# Substitutions in a minibinder against an EthD domain-containing protein

The binder covers a helical surface of an EthD domain-containing protein from Alphaproteobacteria. This surface is rich in arginine, with acidic, polar and hydrophobic side chains interspersed. The binder is a helical miniprotein of 63 residues.

Target sequence: MVKLTYIIFPRPDLDREEARRRWMEDHGALMEKHAATLRVARYVQTPHVADPLEEVMASARGIECRSPLGMAEIYWASREDLEFSFQDRDGRRAYRELVEDEKRFATATLSPWLGSEREVIAHGAGA

Starting binder sequence: MDFREYLSRLRRLKAGGPGAAEEFVRLYREAFDGSNDEFDRLEDAAEEAGISDREVFELLAAA

Computed backbone of the complex, before any changes:
């Protein structure tokens, strides 16, 4: 599988609960609507819920915690499926609609990156 | 920009020449940032100009 990962930061002019709703409900539904056109095999939203242990982990590394809305992970079964989504005119239109919708709740993301997971520790491998 | 102006520019770009790929990317990004109708007008004009889906992808990937 090929995965796109990015972290979402909320618009500062928008109530955080409303930004979360727009991302998780509205944008989630829009992604579901276009998943077949984009050949998306899996879409995962991980909302950020602040936790005191984040401060411990950040302090150990000499960094400050940030307060994103969350993280999005988008999967394609193959590189060919990902490339098809951009080669297909309907795919390009769907991609544009998703990016436009992001402006309704997001102000900035960290740089998106593509990759394939390397599973160093496999959970449930002995089950 | 209206359909006829897009079409005129895209036909010149299809014919080639210096800076054609850069001009395509500029037009595409402008339409991408516009309304749904603006984006559809660009995409319609590209099809009419004979710019295939593969060519669109290749131009964008090369930018």
């Amino acid at each position: 599988m090929v995965k796109l990962t990015y972290i979402i930061f909320p618009r500062p002019d928008l109530d955080r609960e409303e930004a979360r709703r727009r991302w998780m409900e509205d944008h989630g539904a829009l992604m579901e609507k276009h998943a077949a056109t984009l050949r998306v095999a899996r879409y995962v939203q991980t909302p950020h819920v602040a936790d005191p242990l984040e401060e411990v982990m950040a302090s150990a590394r000499g960094i400050e915690c940030r307060s994103p809305l969350g993280m999005a992970e988008i999967y394609w079964a193959s590189r060919e499926d990902l490339e098809f989504s951009f080669q297909d005119r309907d795919g390009r239109r769907a991609y544009r609609e998703l990016v436009e919708d992001e402006k309704r709740f997001a102000t900035a993301t960290l740089s998106p990156w593509l990759g394939s997971e390397r599973e160093v520790i496999a959970h449930g491998a002995g089950a | 920009m209206d359909f006829r102006e897009y079409l005129s520019r895209l036909r010149r770009l299809k014919a080639g020449g210096p800076g054609a790929a850069e001009e395509f990317v500029r037009l595409y990004r402008e339409a991408f940032d516009g309304s749904n109708d603006e984006f559809d007008r660009l995409e319609d004009a590209a099809e009419e100009a004979g710019i295939s889906d593969r060519e669109v992808f290749e131009l964008l990937a090369a930018a």

All structures and outcomes here are computed, and none is measured. Each trial makes one substitution in the working design, the best binder up to that point, and is judged against it.

## Trial 1: Y28→V

Y28→V is predicted to reduce binding. Binder Y28, in helix 2, only grazes target R92, yet with valine the binder cannot be placed on the target with confidence. So light a contact hardly explains the result, although the ring may also support neighbouring binder side chains.

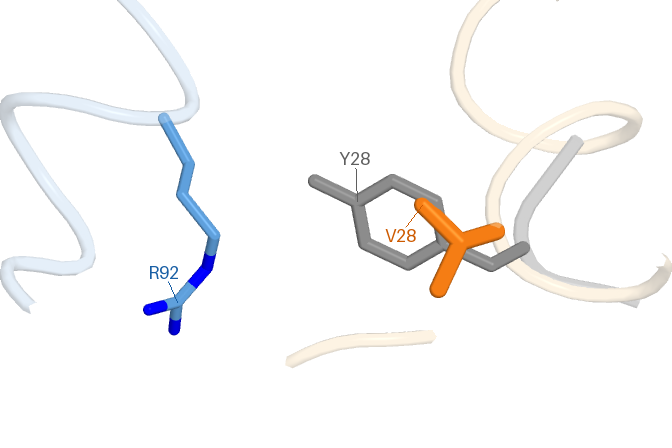
Binder Y28→V beside target R92, with the old side chain in gray, the new one in orange and target residues in blue. These views use one predicted model apiece and draw its polar contacts as dashes; some don't hold up in repeat predictions, and the text doesn't count them.

## Trial 2: D40→G

With D40→G, binding is expected to be compromised. Binder D40, in helix 3, forms a salt bridge with target R93, whereas the glycine variant yields no reliable binding geometry. Loss of the charge and glycine's tendency to loosen a helix could both contribute.

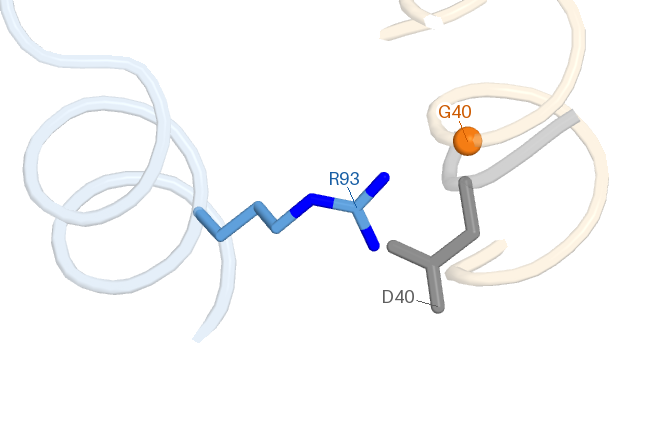
Binder D40→G beside target R93.

## Trial 3: V56→I

In the V56→I variant, predicted recognition of the target is better. Both side chains, in binder helix 4, rest against target R92. Isoleucine's extra carbon may fit more snugly along the nonpolar stem of that arginine. I56 enters the working design.

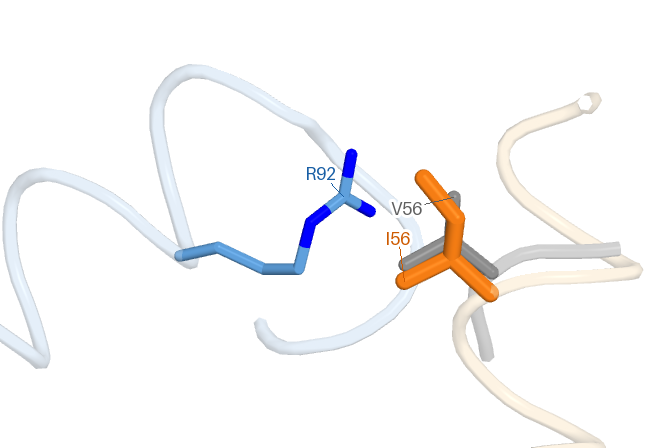
Binder V56→I beside target R92.

## Trial 4: N36→K

If N36→K is made, modelled binding is poorer. Binder N36, in helix 3, hydrogen-bonds to target R96, which lysine scarcely reaches. Nearby salt bridges also shift: binder D44 moves from target R89 to R93, and binder E43 pairs with target R89 as binder E47 releases it. A positive charge is plausibly unwelcome among these arginines.

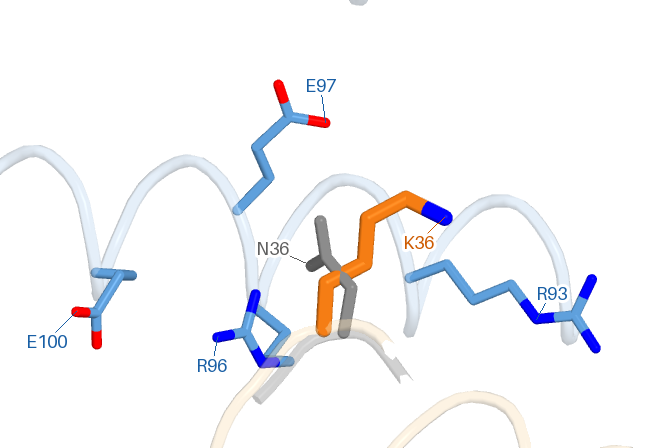
Binder N36→K with target R93, R96, E97 and E100.

## Trial 5: F32→Y

Should F32→Y be made, recognition is predicted to deteriorate. Binder F32, in helix 2, lies against target Y95, R96 and V99. Tyrosine keeps only the packing and backbone hydrogen bond with R96, and binder F39 loses contact with target R92 and R93. The added hydroxyl may be hard to accommodate in this largely nonpolar patch.

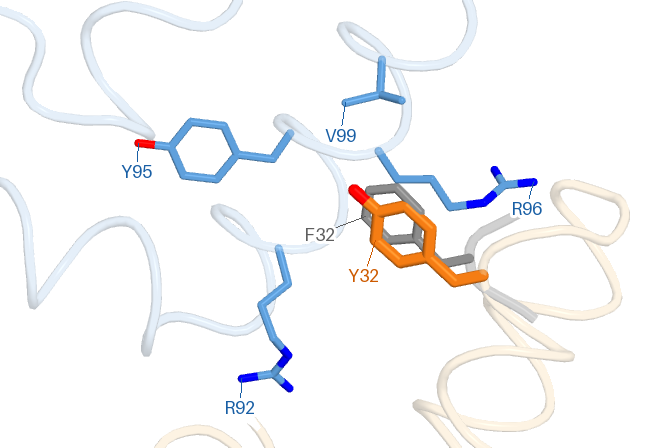
Binder F32→Y with target R92, Y95, R96 and V99.

## Trial 6: I56→Y

I56→Y has essentially no predicted effect on binding. Tyrosine still leans on target R92, while binder E47 gains packing against target R89 and binder F39 loses it against target R93. The site evidently has room for a ring, but the working design keeps I56.

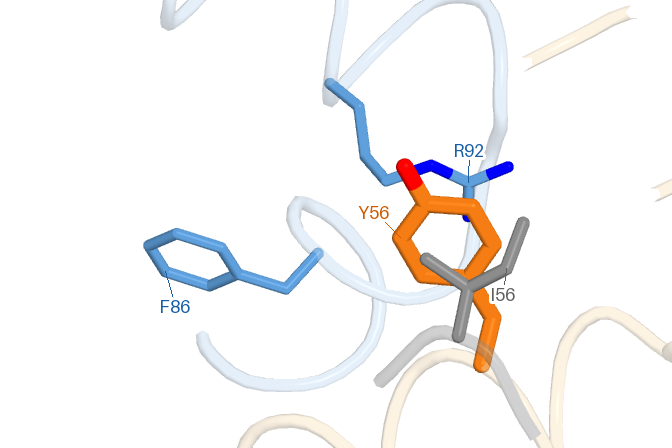
Binder I56→Y with target F86 and R92.

## Trial 7: F57→Q

With F57→Q, binding is expected to be severely compromised. Binder F57, in helix 4, spans target E83, F86 and Q87, while glutamine reaches only F86 and Q87. A flexible polar amide is probably a poor replacement for a broad hydrophobic face next to the target's own phenyl ring.

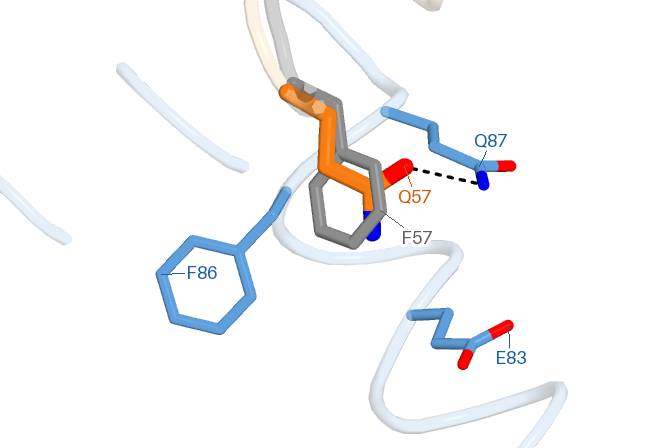
Binder F57→Q with target E83, F86 and Q87.

## Trial 8: F32→E

In the F32→E variant, computed recognition is poorer. Like tyrosine, glutamate stays with target R96 but gives up target Y95 and V99, and it forms no salt bridge in return. Binder D33 also comes near the like charge of target E100. The loss shared by both variants suggests that the hydrophobic contacts matter here.

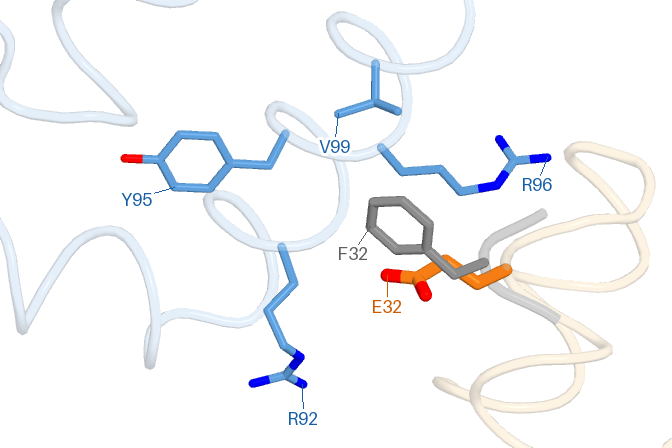
Binder F32→E with target R92, Y95, R96 and V99.

## Trial 9: D37→E

If D37→E is made, predicted binding is better. Neither residue, in binder helix 3, makes a lasting contact with the target, so the contacts do not explain the gain. Glutamate favors helices more than aspartate does and may steady this segment. E37 is carried forward alongside I56.

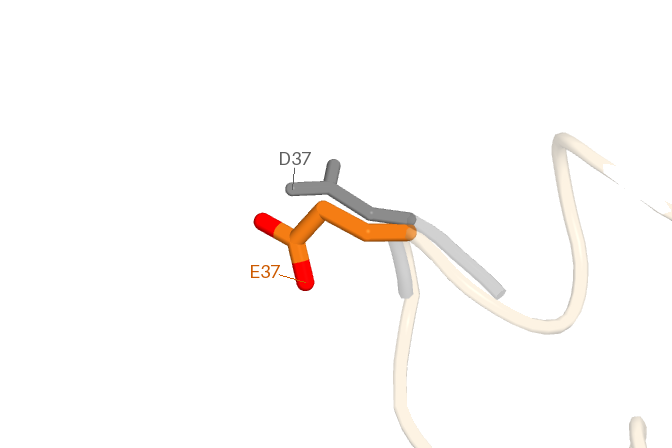
Binder D37→E, with no target residue close enough to be drawn.

## Trial 10: A61→I

Should A61→I be made, recognition is expected to improve. This position in binder helix 4 has no persistent target contact before or after the substitution. Any benefit is presumably indirect, perhaps through fuller packing within the binder. I61 joins E37 and I56 in the working design.

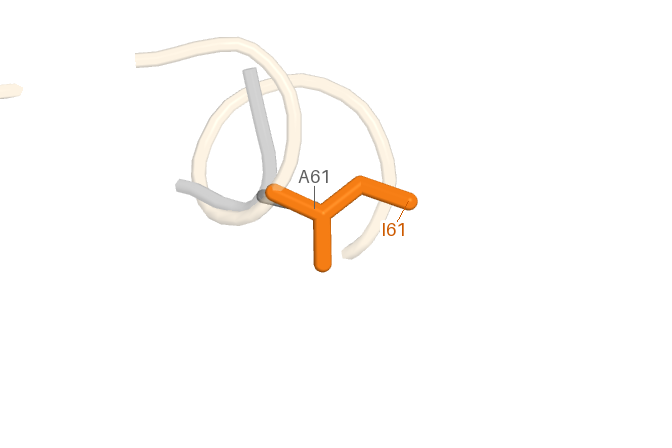
Binder A61→I, with no target residue near enough to show.

## Trial 11: F57→W

F57→W is predicted to reduce binding. Tryptophan meets target E83, F86 and Q87 just as phenylalanine does, but binder N36 and F39 both lose their packing against target R93. The bulkier ring may nudge the binder enough to loosen another part of the interface.

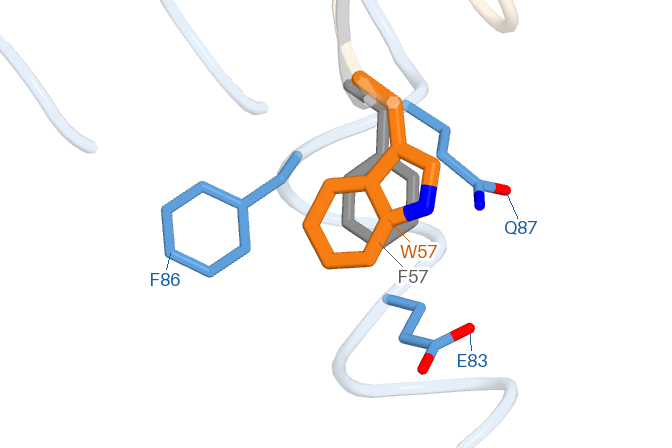
Binder F57→W with target E83, F86 and Q87.

## Trial 12: E43→Q

With E43→Q, modelled binding is about the same. In binder helix 3, glutamine preserves the packing against target R89 and replaces the salt bridge to target R92 with a hydrogen bond. A neutral polar group of similar length appears sufficient. E43 stays in the working design.

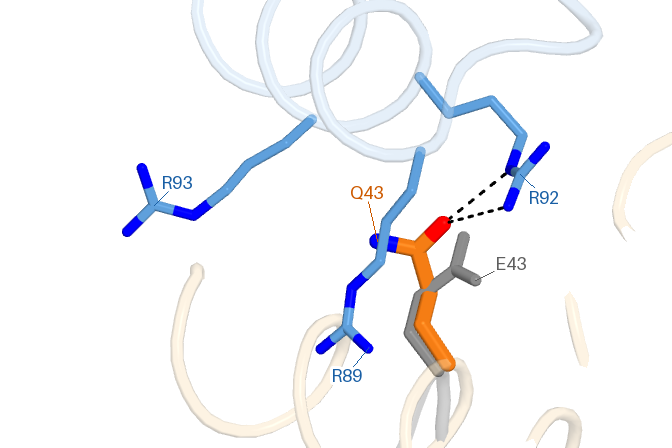
Binder E43→Q with target R89, R92 and R93.

## Trial 13: Y28→F

In the Y28→F variant, predicted recognition is intact. Binder Y28 sits against target R92 in the working design, and phenylalanine does likewise. Taken with the valine result, this suggests that the ring matters and the hydroxyl is dispensable. Y28 is retained.

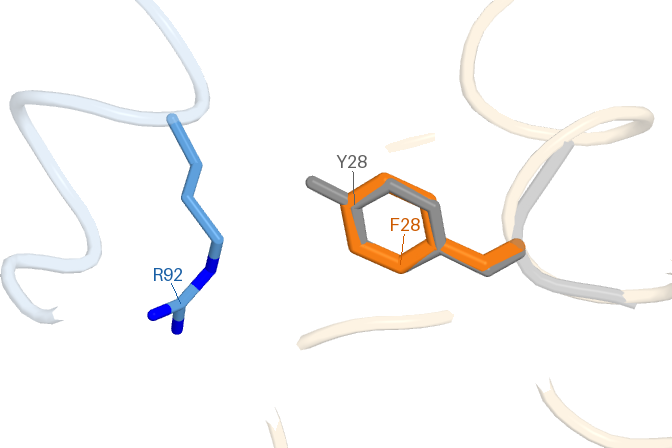
Binder Y28→F beside target R92.

## Trial 14: I56→L

If I56→L is made, binding is expected to be poorer. Both isomers touch target R92, so the contacts do not account for the difference. Because valine also trails isoleucine while tyrosine matches it, detailed shape seems more relevant than any simple rule of size or branching.

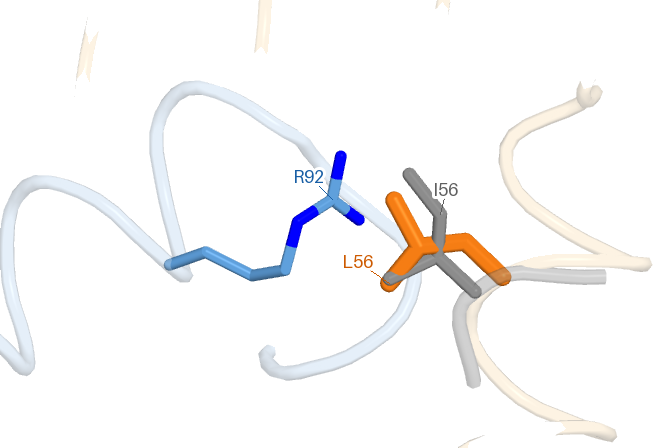
Binder I56→L beside target R92.

## Trial 15: E47→R

Should E47→R be made, recognition is predicted to continue much as before. Binder E47, in helix 3, forms a salt bridge with target R89, and arginine puts a like charge there instead. Tolerance of this reversal suggests that the pair contributes little, perhaps because binder D44 also engages R89. The substitution is not adopted.

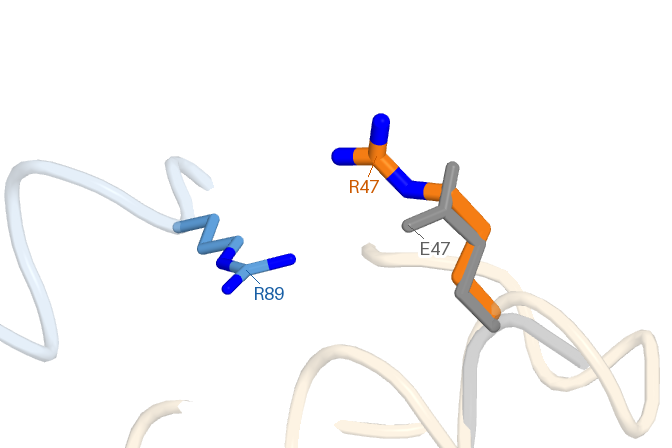
Binder E47→R beside target R89.

## Trial 16: G34→Q

G34→Q makes little difference to computed binding. Binder G34, at the end of helix 2, has a backbone hydrogen bond with target R96, whereas glutamine only brushes that residue. The bond may be expendable because binder F32, N36 and F39 also hold R96. G34 remains.

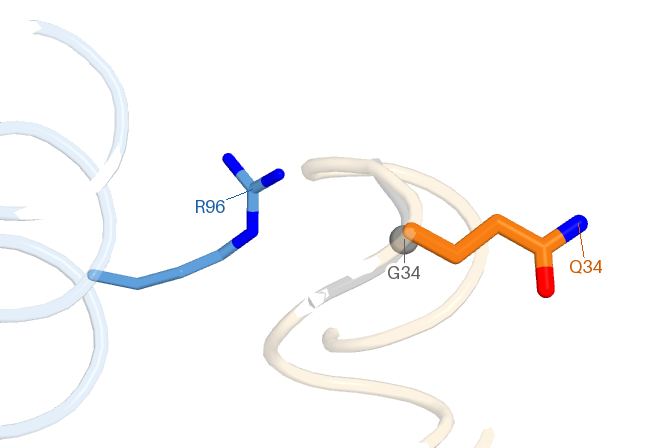
Binder G34→Q beside target R96.

## Trial 17: E47→D

With E47→D, binding is expected to be largely untouched. The shorter acid loses the salt bridge to target R89 and finds no stable partner on the target. This again points to a minor role for binder position 47, which stays glutamate.

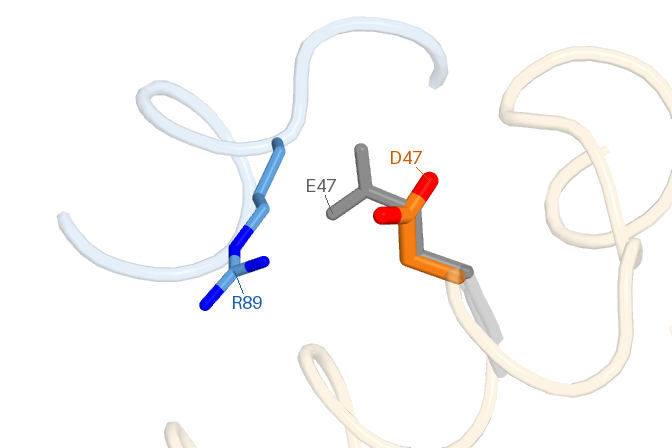
Binder E47→D beside target R89.

## Trial 18: D53→T

In the D53→T variant, modelled recognition is poorer. Binder D53, in helix 4, nestles against target Q87 and forms a salt bridge with target R92. Threonine makes only glancing contact with either. The carboxylate probably helps hold R92 among the binder side chains that surround it.

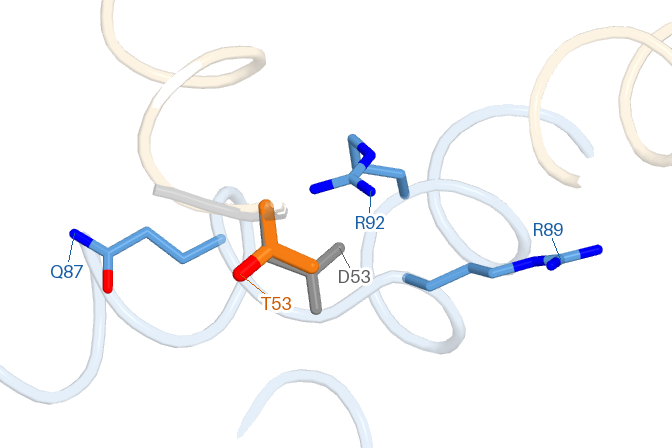
Binder D53→T with target Q87, R89 and R92.

## Trial 19: Y28→E

If Y28→E is made, predicted binding is far poorer. Despite its complementary charge, glutamate loses the contact that tyrosine makes with target R92. Binder F32 also loses its packing against target Y95 and R96 and its backbone hydrogen bond to R96. A new salt bridge between binder D40 and target R89 does not compensate. The ring at binder position 28 may therefore brace this part of helix 2 against the target.

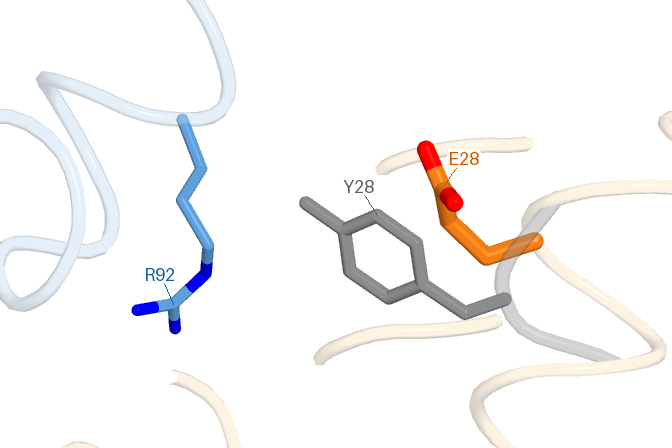
Binder Y28→E beside target R92.

## The design with D37→E, V56→I and A61→I

The best design of the series carries D37→E, V56→I and A61→I. It is predicted to bind far better than the starting design, and its interface is modelled with confidence.

Final binder sequence: MDFREYLSRLRRLKAGGPGAAEEFVRLYREAFDGSNEEFDRLEDAAEEAGISDREIFELLIAA

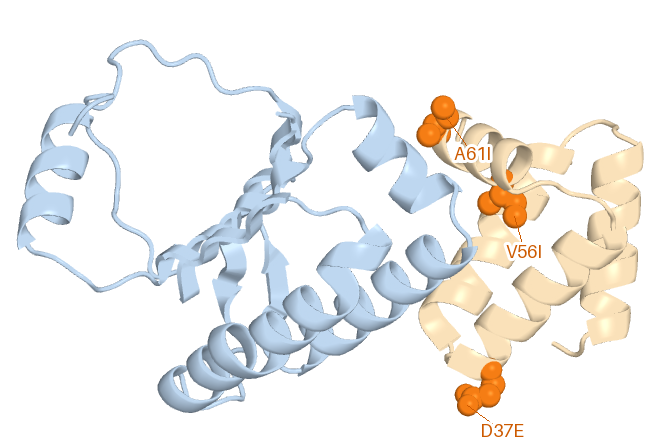
The whole final complex, with the target in pale blue, the binder in pale orange and the side chains that differ from the start as orange spheres.

## What the target wants from a binder

The predictions favor phenylalanine at binder position 32, against target Y95, R96 and V99, and at binder position 57, against target E83, F86 and Q87. Between these patches, target R92 is best served by an aromatic ring at binder position 28, isoleucine or tyrosine at 56 and aspartate at 53. Binder D40 and N36 supply the preferred polar partners for target R93 and R96, respectively.

Binder positions 34, 43 and 47 tolerate the substitutions tried, so a modelled salt bridge or hydrogen bond is not always an important one. Conversely, binder E37 and I61 are favored without any steady contact with the target.

The predictions argue against valine or glutamate at binder position 28, tyrosine or glutamate at 32, lysine at 36, glycine at 40, threonine at 53, valine or leucine at 56, and glutamine or tryptophan at 57. Although this surface is rich in arginine, the largest predicted losses come from exchanging an aromatic ring for a charged or polar side chain, in Y28→E and F57→Q.